Mutating an antibody Fv against a Rieske domain protein

The target is a Rieske 2Fe-2S domain-containing protein from a Hydrogenedentes bacterium.

Target sequence: MRIVPSAEITRNAGPPVCYDPRMEERYVKIAKVSDFEGLRFRKYKLLARNVAIFRDPDGSMFATEISCKHQNWDLTTGRFEGDVVTCPRHGWIYNVRTGDCLTHESTRLRRYGLKVEGDDVFITLLPIEEN

Starting antibody Fv, numbered sequentially along each chain: VH: QVQLVQSGAEVAKPGTSVKLSCKASGYTSTYDIEQWVKQRPGQGLEWIGTILTVPGKPGYAQKFQGKATLTADKSSKTVYMHLSSLASEDSAVYYCARLFYNRRKYKHYWGQGTSVTVSS VL: DIVMTQSHLSMSTSLGDPVSITCKASQDVDKFVAWYQQKPGQSPRRLIYSASKRDIGVPDRFTGSGAGTDFTFTISSVQAEDLAVYYCQQDSDRPYTFGGGTKLEIK

The two are predicted to dock like this:
Amino acid sequence: MRIVPSAEITRNAGPPVCYDPRMEERYVKIAKVSDFEGLRFRKYKLLARNVAIFRDPDGSMFATEISCKHQNWDLTTGRFEGDVVTCPRHGWIYNVRTGDCLTHESTRLRRYGLKVEGDDVFITLLPIEEN
Amino acid sequence: QVQLVQSGAEVAKPGTSVKLSCKASGYTSTYDIEQWVKQRPGQGLEWIGTILTVPGKPGYAQKFQGKATLTADKSSKTVYMHLSSLASEDSAVYYCARLFYNRRKYKHYWGQGTSVTVSS
Amino acid sequence: DIVMTQSHLSMSTSLGDPVSITCKASQDVDKFVAWYQQKPGQSPRRLIYSASKRDIGVPDRFTGSGAGTDFTFTISSVQAEDLAVYYCQQDSDRPYTFGGGTKLEIK
């Protein structure tokens, strides 16, 4: 995996002019761990995609797509019950930790790769392959 | 091996209520979605509502708001449907159907149906 | 509520012949349509989900197609055991409404 050195390049970056199929291997700095003080998650835009980074009480973190795969509604506006969120628009239900859609087996939320180095949080530019 | 077993037939008087059940067996689930469906004699399928078995949040068709109430008991893997203020048009077979989810694998099953007869 | 319309209440066909059953949604439901088979005296069984995907254990002769508002369910070679009522259902927007059903009769 490769690490892109600047978070400011990645937070609101649009897609590059020409997509490299290996872009999912590139890490970019997107946040600081200290940004999550008192918060379970924060939402970011990356290459025109909504991404959420979650932090557990034990300090572990993960990054996932957070738009409903139905019509791209922001899932963070929905009701969470543990790791399970219900989209408020059409009632599609997801496990944000595993990415699985519990109501519609043909779709899922994809994970981003995530690394923490000191106070710096890095994620991949594109979702990673999980199959 | 996976089964949805529904409670037995009900005969009830108008104005009373009944509580139907749908119990899952033969499958370890984490989060399941169950829908309930009404079918009057000789007629088609009518969607009543759905419930996520954890945390037990229901949603209903507007026609069934106030008529049907869905609740879930996680420990027994059972969903209940309460039908209130029974009338003749409530005489039907009621089905549960569940989308089972575990370990990224989905299975979809129907219960055998419960007949409700409302008679004076 | 989204209305799902199956234009034929019944259809007759011969063993071995193809048959297609249609379903029209009153508004765009993308690919989120399922097809169910209900044999006499039995519970329904899901055959197709997401317009075109067969459920586990469903024979290859059962197929589905369509997107948006127009959907088709096809049995490529009708068998005797296919005598049933067939329903479409949309699961895009709640309430997840069913079509009125199409009874398949075998000549």

Nothing here is measured in a lab: every structure and every outcome is a computed prediction.

Does the light-chain D91S variant lose affinity for the target? Yes, affinity is predicted to drop. In the starting design, which is the first baseline, this CDR-L3 aspartate hydrogen-bonds through its backbone to target H104. With serine, the antibody can no longer be placed reliably on the target. Serine has the same backbone, so that bond alone does not explain the loss; perhaps the aspartate side chain helps hold the loop in shape. The baseline keeps D91.

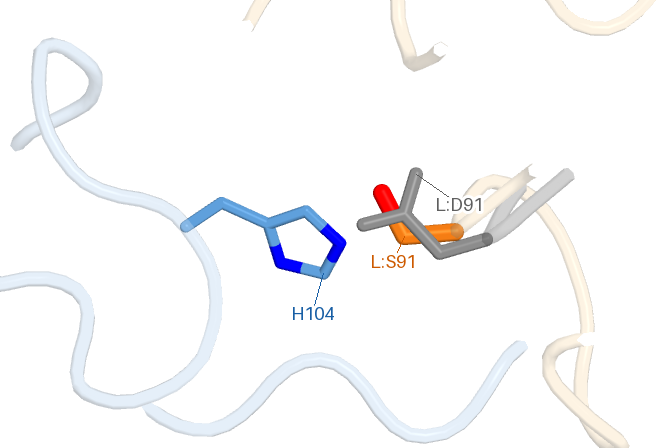
Light-chain D91S beside target H104, with the old side chain in gray, the new one in orange and the target in blue. Dashes in these pictures mark polar contacts in a single prediction; the description keeps to bonds found in a majority of the models.

Would the heavy-chain L99S variant bind the target more weakly than the baseline, or more strongly? More weakly, the prediction says. The leucine, in CDR-H3, rests against target T103 and E105, while the serine variant yields no trustworthy binding arrangement. A plausible reading is that serine is too short to reach this part of the target and leaves a gap. The mutation is dropped.

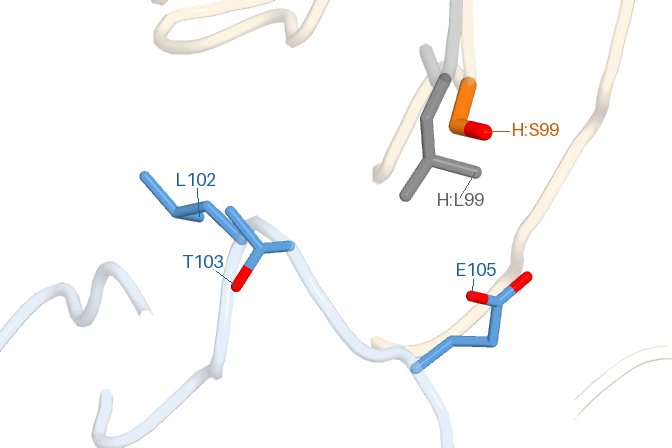
Heavy-chain L99S, laid onto the earlier design's pose, with target L102, T103 and E105.

Does light-chain D93Y compromise binding relative to the baseline? No, the two are predicted to be about equal. The CDR-L3 aspartate lies against target H90. Tyrosine keeps that contact, reaches target H70 as well and hydrogen-bonds to target Q71, while heavy-chain L99 loses touch with target T103. A residue can evidently gain partners without improving the design as a whole, and D93 stays.

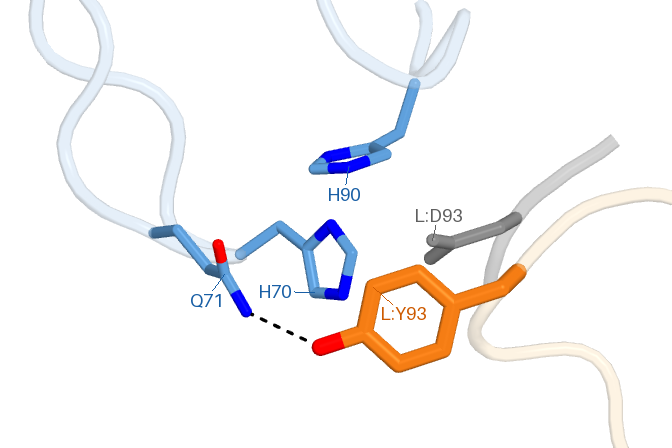
Light-chain D93Y with target H70, Q71 and H90.

Does heavy-chain R104Y hurt binding? Yes, it is predicted to. This CDR-H3 arginine forms salt bridges with target D100 and E130 and a hydrogen bond to the backbone of target T98, although it also sits near the like charge of target R108. The tyrosine variant has no dependable modelled pose. A rigid, neutral ring probably cannot stand in for a long, flexible, positive side chain beside these acidic residues. The arginine is retained.

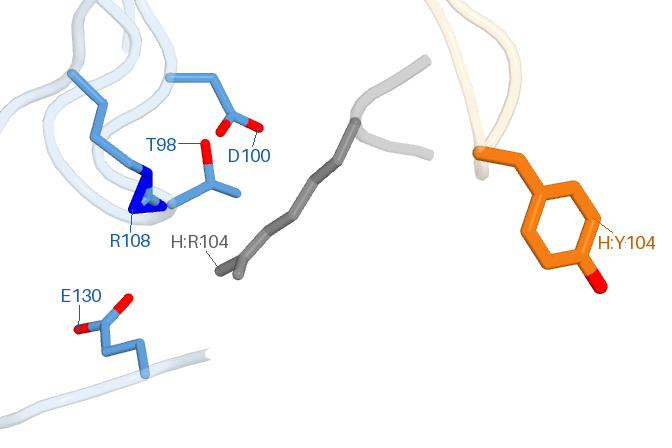
Heavy-chain R104Y, laid onto the earlier design's pose, with target T98, D100, R108 and E130.

Does the heavy-chain P55L variant lose affinity for the target? No, it gains predicted affinity. Proline and leucine at this CDR-H2 position both lean on target E81, and elsewhere heavy-chain L99 gives up its contact with target T103, so the contacts do not account for the gain. Leucine may fit better along the nonpolar stem of the glutamate, or removing proline may let the loop relax. P55L enters the baseline.

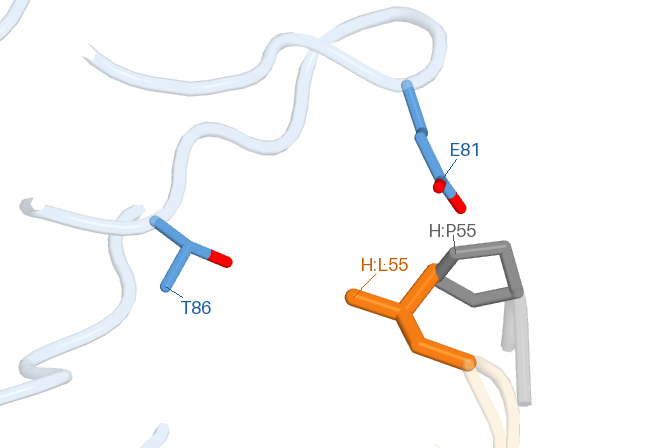
Heavy-chain P55L with target E81 and T86.

Would light-chain S92Y make binding weaker than in this new baseline, or stronger? Stronger, by the prediction. The CDR-L3 serine hydrogen-bonds to target H70 through its side chain, and to target H70 and W92 through its backbone. Tyrosine loses the bond to W92 but keeps its backbone bond to H70, while also bonding to that histidine's backbone and packing against the residue. Nearby, light-chain F32 gains contact with target S106 and T107. The likely benefit is that tyrosine offers a broad aromatic surface while still being able to hydrogen-bond. S92Y is carried forward.

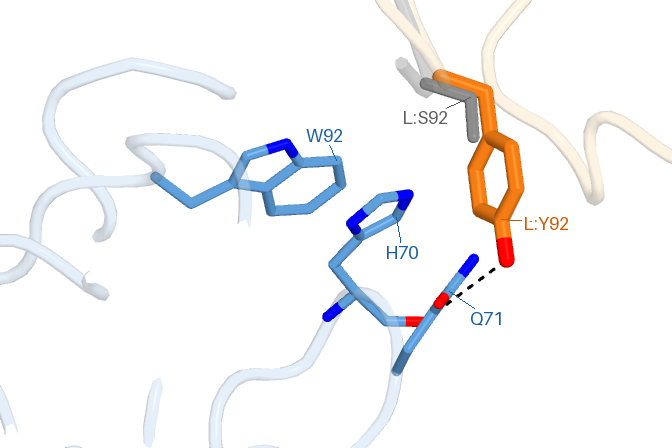
Light-chain S92Y with target H70, Q71 and W92.

Does heavy-chain R104N compromise binding relative to the baseline? Yes, modelled binding suffers. In the current baseline the arginine lies against target T98, without the salt bridges seen at the start, and the shorter asparagine only grazes target D100. Since tyrosine also does worse here, neither bulk nor polarity alone seems enough. Arginine's reach, its charge or both probably matter, and it stays.

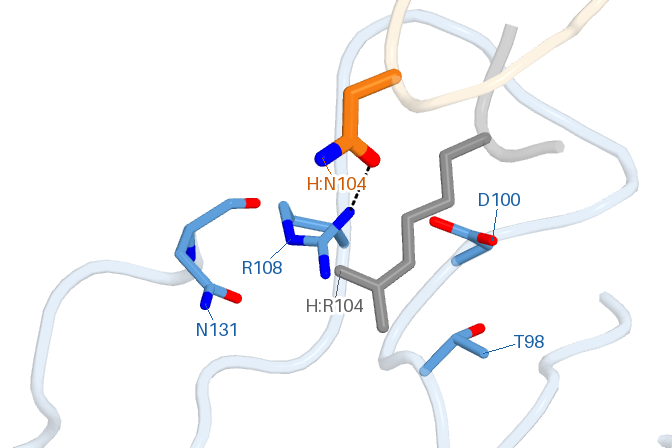
Heavy-chain R104N with target T98, D100, R108 and N131.

Does light-chain Y96S hurt binding? No, predicted binding is essentially unchanged. This CDR-L3 tyrosine only brushes target W92 and H104, and serine makes no lasting contact. Elsewhere, heavy-chain R104 regains its salt bridge with target E130, and light-chain F32 loses contact with target S106. The ring appears to contribute little, but removing it brings no advantage, so this step leaves the baseline as it is.

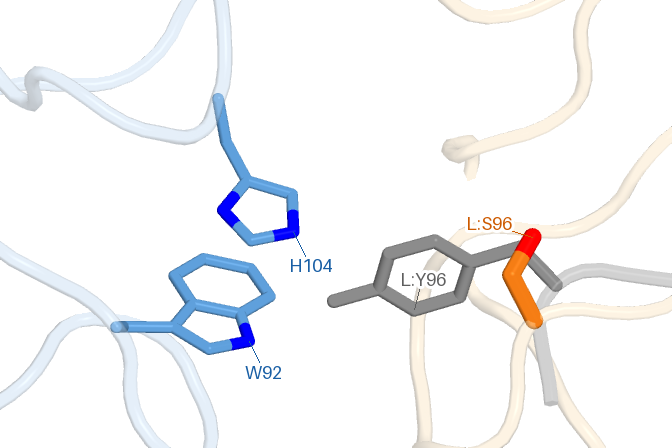
Light-chain Y96S with target W92 and H104.

Does the heavy-chain Y106K variant lose affinity for the target? Yes, computed affinity falls. The CDR-H3 tyrosine hydrogen-bonds to the backbone of target C101 and rests on target E105. Lysine does both of these things too, so the contacts leave the result unexplained. One possibility is that a flat, rigid ring fills the space better than a flexible chain, which must give up freedom of movement to hold the same position. Y106 is kept.

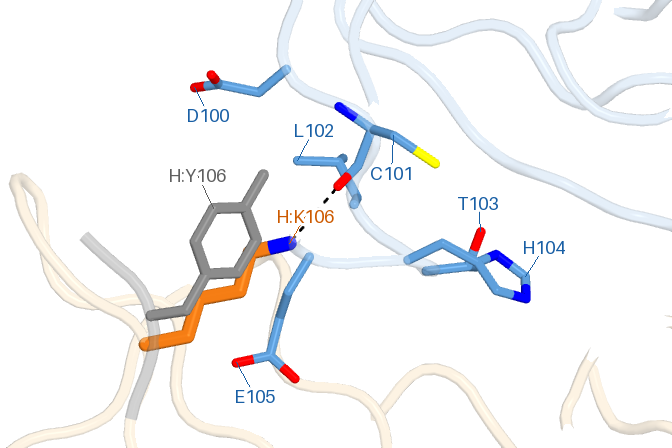
Heavy-chain Y106K with the target stretch from D100 to E105.

Would the heavy-chain L99N variant bind more weakly than the baseline, or more strongly? Probably neither, as the predictions are roughly equal. Leucine's packing against target E105 gives way to a hydrogen bond from asparagine to the same residue, and heavy-chain R104 picks up the salt bridge with target E130. Asparagine is polar like serine but close to leucine in size, which suggests that reach matters more here than hydrophobicity, though the serine step used an earlier baseline. With nothing gained, leucine remains.

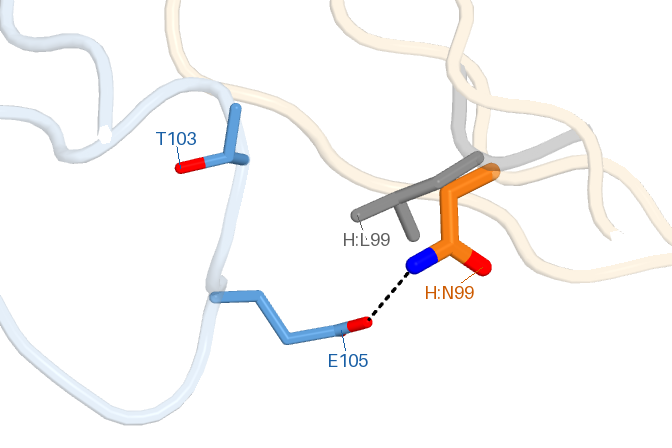
Heavy-chain L99N with target T103 and E105.

Does heavy-chain Y31F compromise binding relative to the baseline? No, it is a predicted improvement. The CDR-H1 tyrosine sits against target V84 and L102. Without its hydroxyl, the ring contacts target I93, L102 and T103. Heavy-chain L52 loses its packing against target I93, and the backbone of light-chain S50 gains a hydrogen bond to target S106. Valine, isoleucine and leucine make this a largely nonpolar patch of the target, which plausibly suits a ring with no polar group to bury. Y31F joins the baseline.

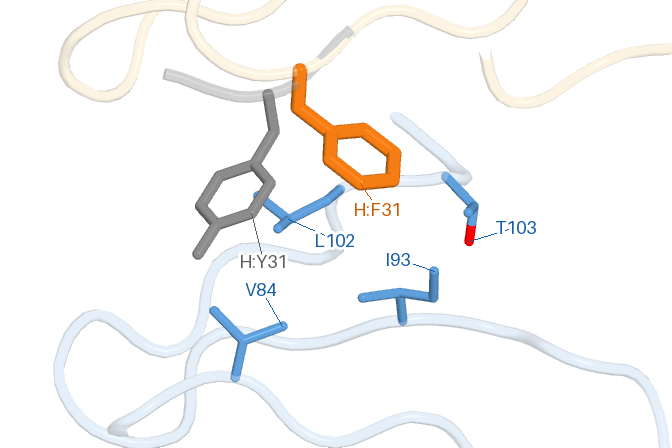
Heavy-chain Y31F with target V84, I93, L102 and T103.

Does heavy-chain Y101W hurt binding? Yes, and the predicted loss is large. This CDR-H3 tyrosine hydrogen-bonds to target D100 and packs against both D100 and target L102. Tryptophan retains only the packing on D100. The disturbance also spreads: heavy-chain F31 leaves target I93, heavy-chain R104 stops resting on target T98, and light-chain S50 loses its backbone bond to target S106. The larger ring probably fits poorly, and it has no hydroxyl to offer the aspartate. The mutation is discarded.

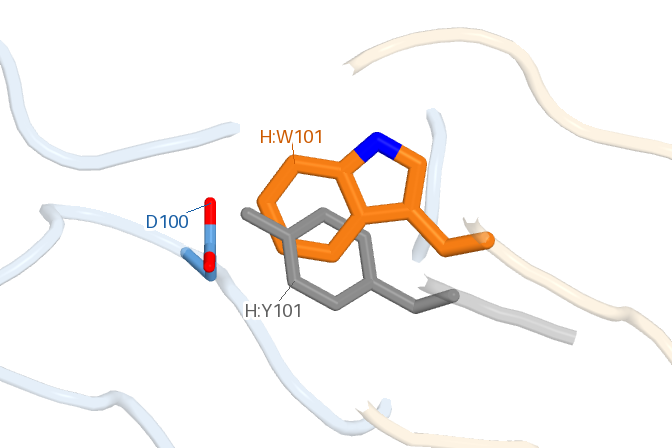
Heavy-chain Y101W beside target D100, with the old binder laid onto the new pose.

Does the heavy-chain Y101L variant lose affinity for the target? Yes, predicted affinity falls sharply. Leucine still touches target D100 but loses the hydrogen bond to it and the contact with target L102. Heavy-chain R104 loses its packing and hydrogen bond at target T98. Heavy-chain F31 shifts from target I93 to V84, heavy-chain L52 returns to I93, and heavy-chain K57 comes near the like charge of target R79. When a larger and a smaller side chain both fare this badly, the natural inference is that the site needs tyrosine's particular pairing of ring and hydroxyl. Y101 stays.

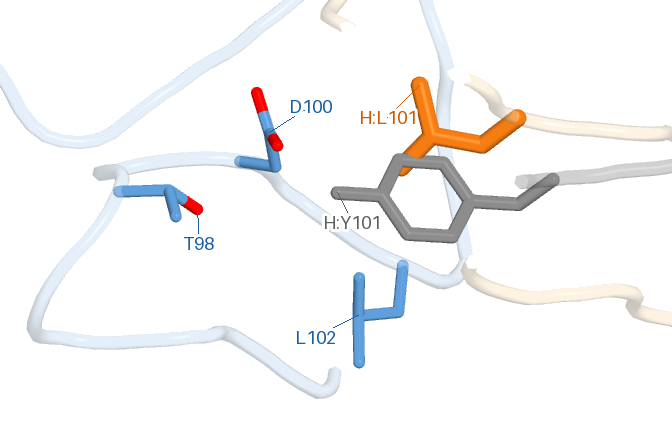
Heavy-chain Y101L with target T98, D100 and L102.

Would the heavy-chain Y106D variant bind more weakly than the baseline, or more strongly? Far more weakly, according to the prediction. Where tyrosine bonds to the backbone of target C101 and lies on target E105, aspartate leaves the complex without a credible pose. It is probably too short to reach that backbone, and it would bring a negative charge toward target D100 and E105. That could explain why it does even worse than lysine, which also lacks the ring but keeps the contacts. The baseline is unchanged.

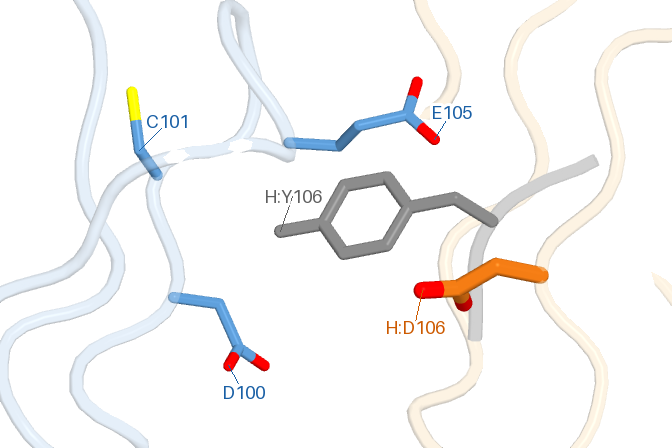
Heavy-chain Y106D with target D100, C101 and E105.

Do heavy-chain T30E and L52A, made together with light-chain K31I and D55S, compromise binding relative to the baseline? No, the combination improves predicted binding. Heavy-chain position 30 in CDR-H1 and light-chain position 55 in CDR-L2 have no persistent target contact before or after. In CDR-H2, heavy-chain L52 skims target I93 and T103, and alanine skims only I93. In CDR-L1, light-chain I31 just reaches target S106, where lysine had no stable contact.

Around these mutations, heavy-chain F31 adds contact with target V84, heavy-chain L55 regains target E81, and heavy-chain K57 approaches the positive charge of target R79. Light-chain F32 and S50 stop packing against target S106, and S50 loses its backbone bond there. The gain may come from a small resettling of the interface, but this step cannot assign it to any one mutation. All four are kept.

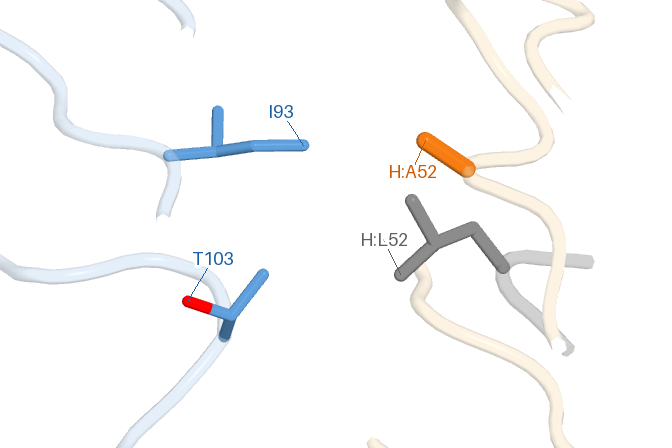
Heavy-chain L52A with target I93 and T103.

The best design therefore carries heavy-chain T30E, Y31F, L52A and P55L, and light-chain K31I, D55S and S92Y. It is predicted to bind far better than the starting design, and its interface is modelled with confidence.

Its sequence is: VH: QVQLVQSGAEVAKPGTSVKLSCKASGYTSEFDIEQWVKQRPGQGLEWIGTIATVLGKPGYAQKFQGKATLTADKSSKTVYMHLSSLASEDSAVYYCARLFYNRRKYKHYWGQGTSVTVSS VL: DIVMTQSHLSMSTSLGDPVSITCKASQDVDIFVAWYQQKPGQSPRRLIYSASKRSIGVPDRFTGSGAGTDFTFTISSVQAEDLAVYYCQQDYDRPYTFGGGTKLEIK

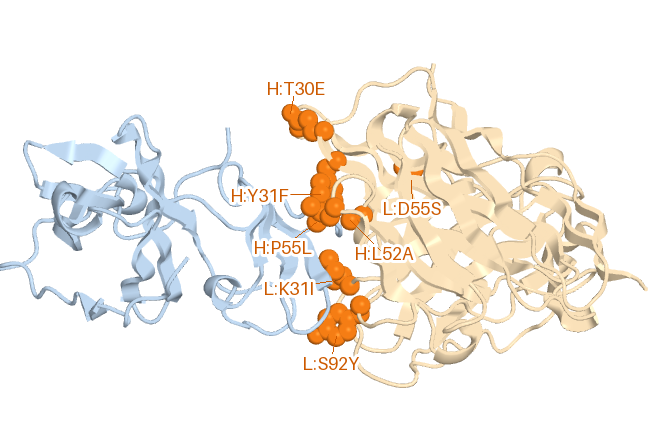
The whole final complex, with the target in pale blue, the binder in pale orange and the side chains that differ from the start as orange spheres.

What does this target want from a binder? Above all, the predictions favor a CDR-H3 that fits the target loop from T98 to E105. That means tyrosine at heavy-chain 101, bonding to target T98 and D100 and covering L102, and tyrosine at heavy-chain 106, bonding to the backbone of target C101 and lying on E105. It also means arginine at heavy-chain 104, within reach of target T98, D100 and E130, and a medium-sized leucine or asparagine at heavy-chain 99 beside target E105.

Around that core, the predictions favor phenylalanine at heavy-chain 31 on the nonpolar patch of target V84, I93 and L102, leucine at heavy-chain 55 against target E81, tyrosine at light-chain 92 against target H70 and W92, and aspartate over serine at light-chain 91. Light-chain 93 and 96 each tolerate the substitution tried, and the four combined mutations are supported only as a set. Other contacts, such as those of light-chain F32 and the salt bridges from light-chain R46 to target E105 and heavy-chain K57 to target E81, remain untested by mutation. The changes to avoid, as modelled, are shrinking heavy-chain 99 to serine, swapping heavy-chain R104 for a neutral residue, replacing heavy-chain Y101 with tryptophan or leucine, and putting a charged side chain, especially an acidic one, at heavy-chain 106.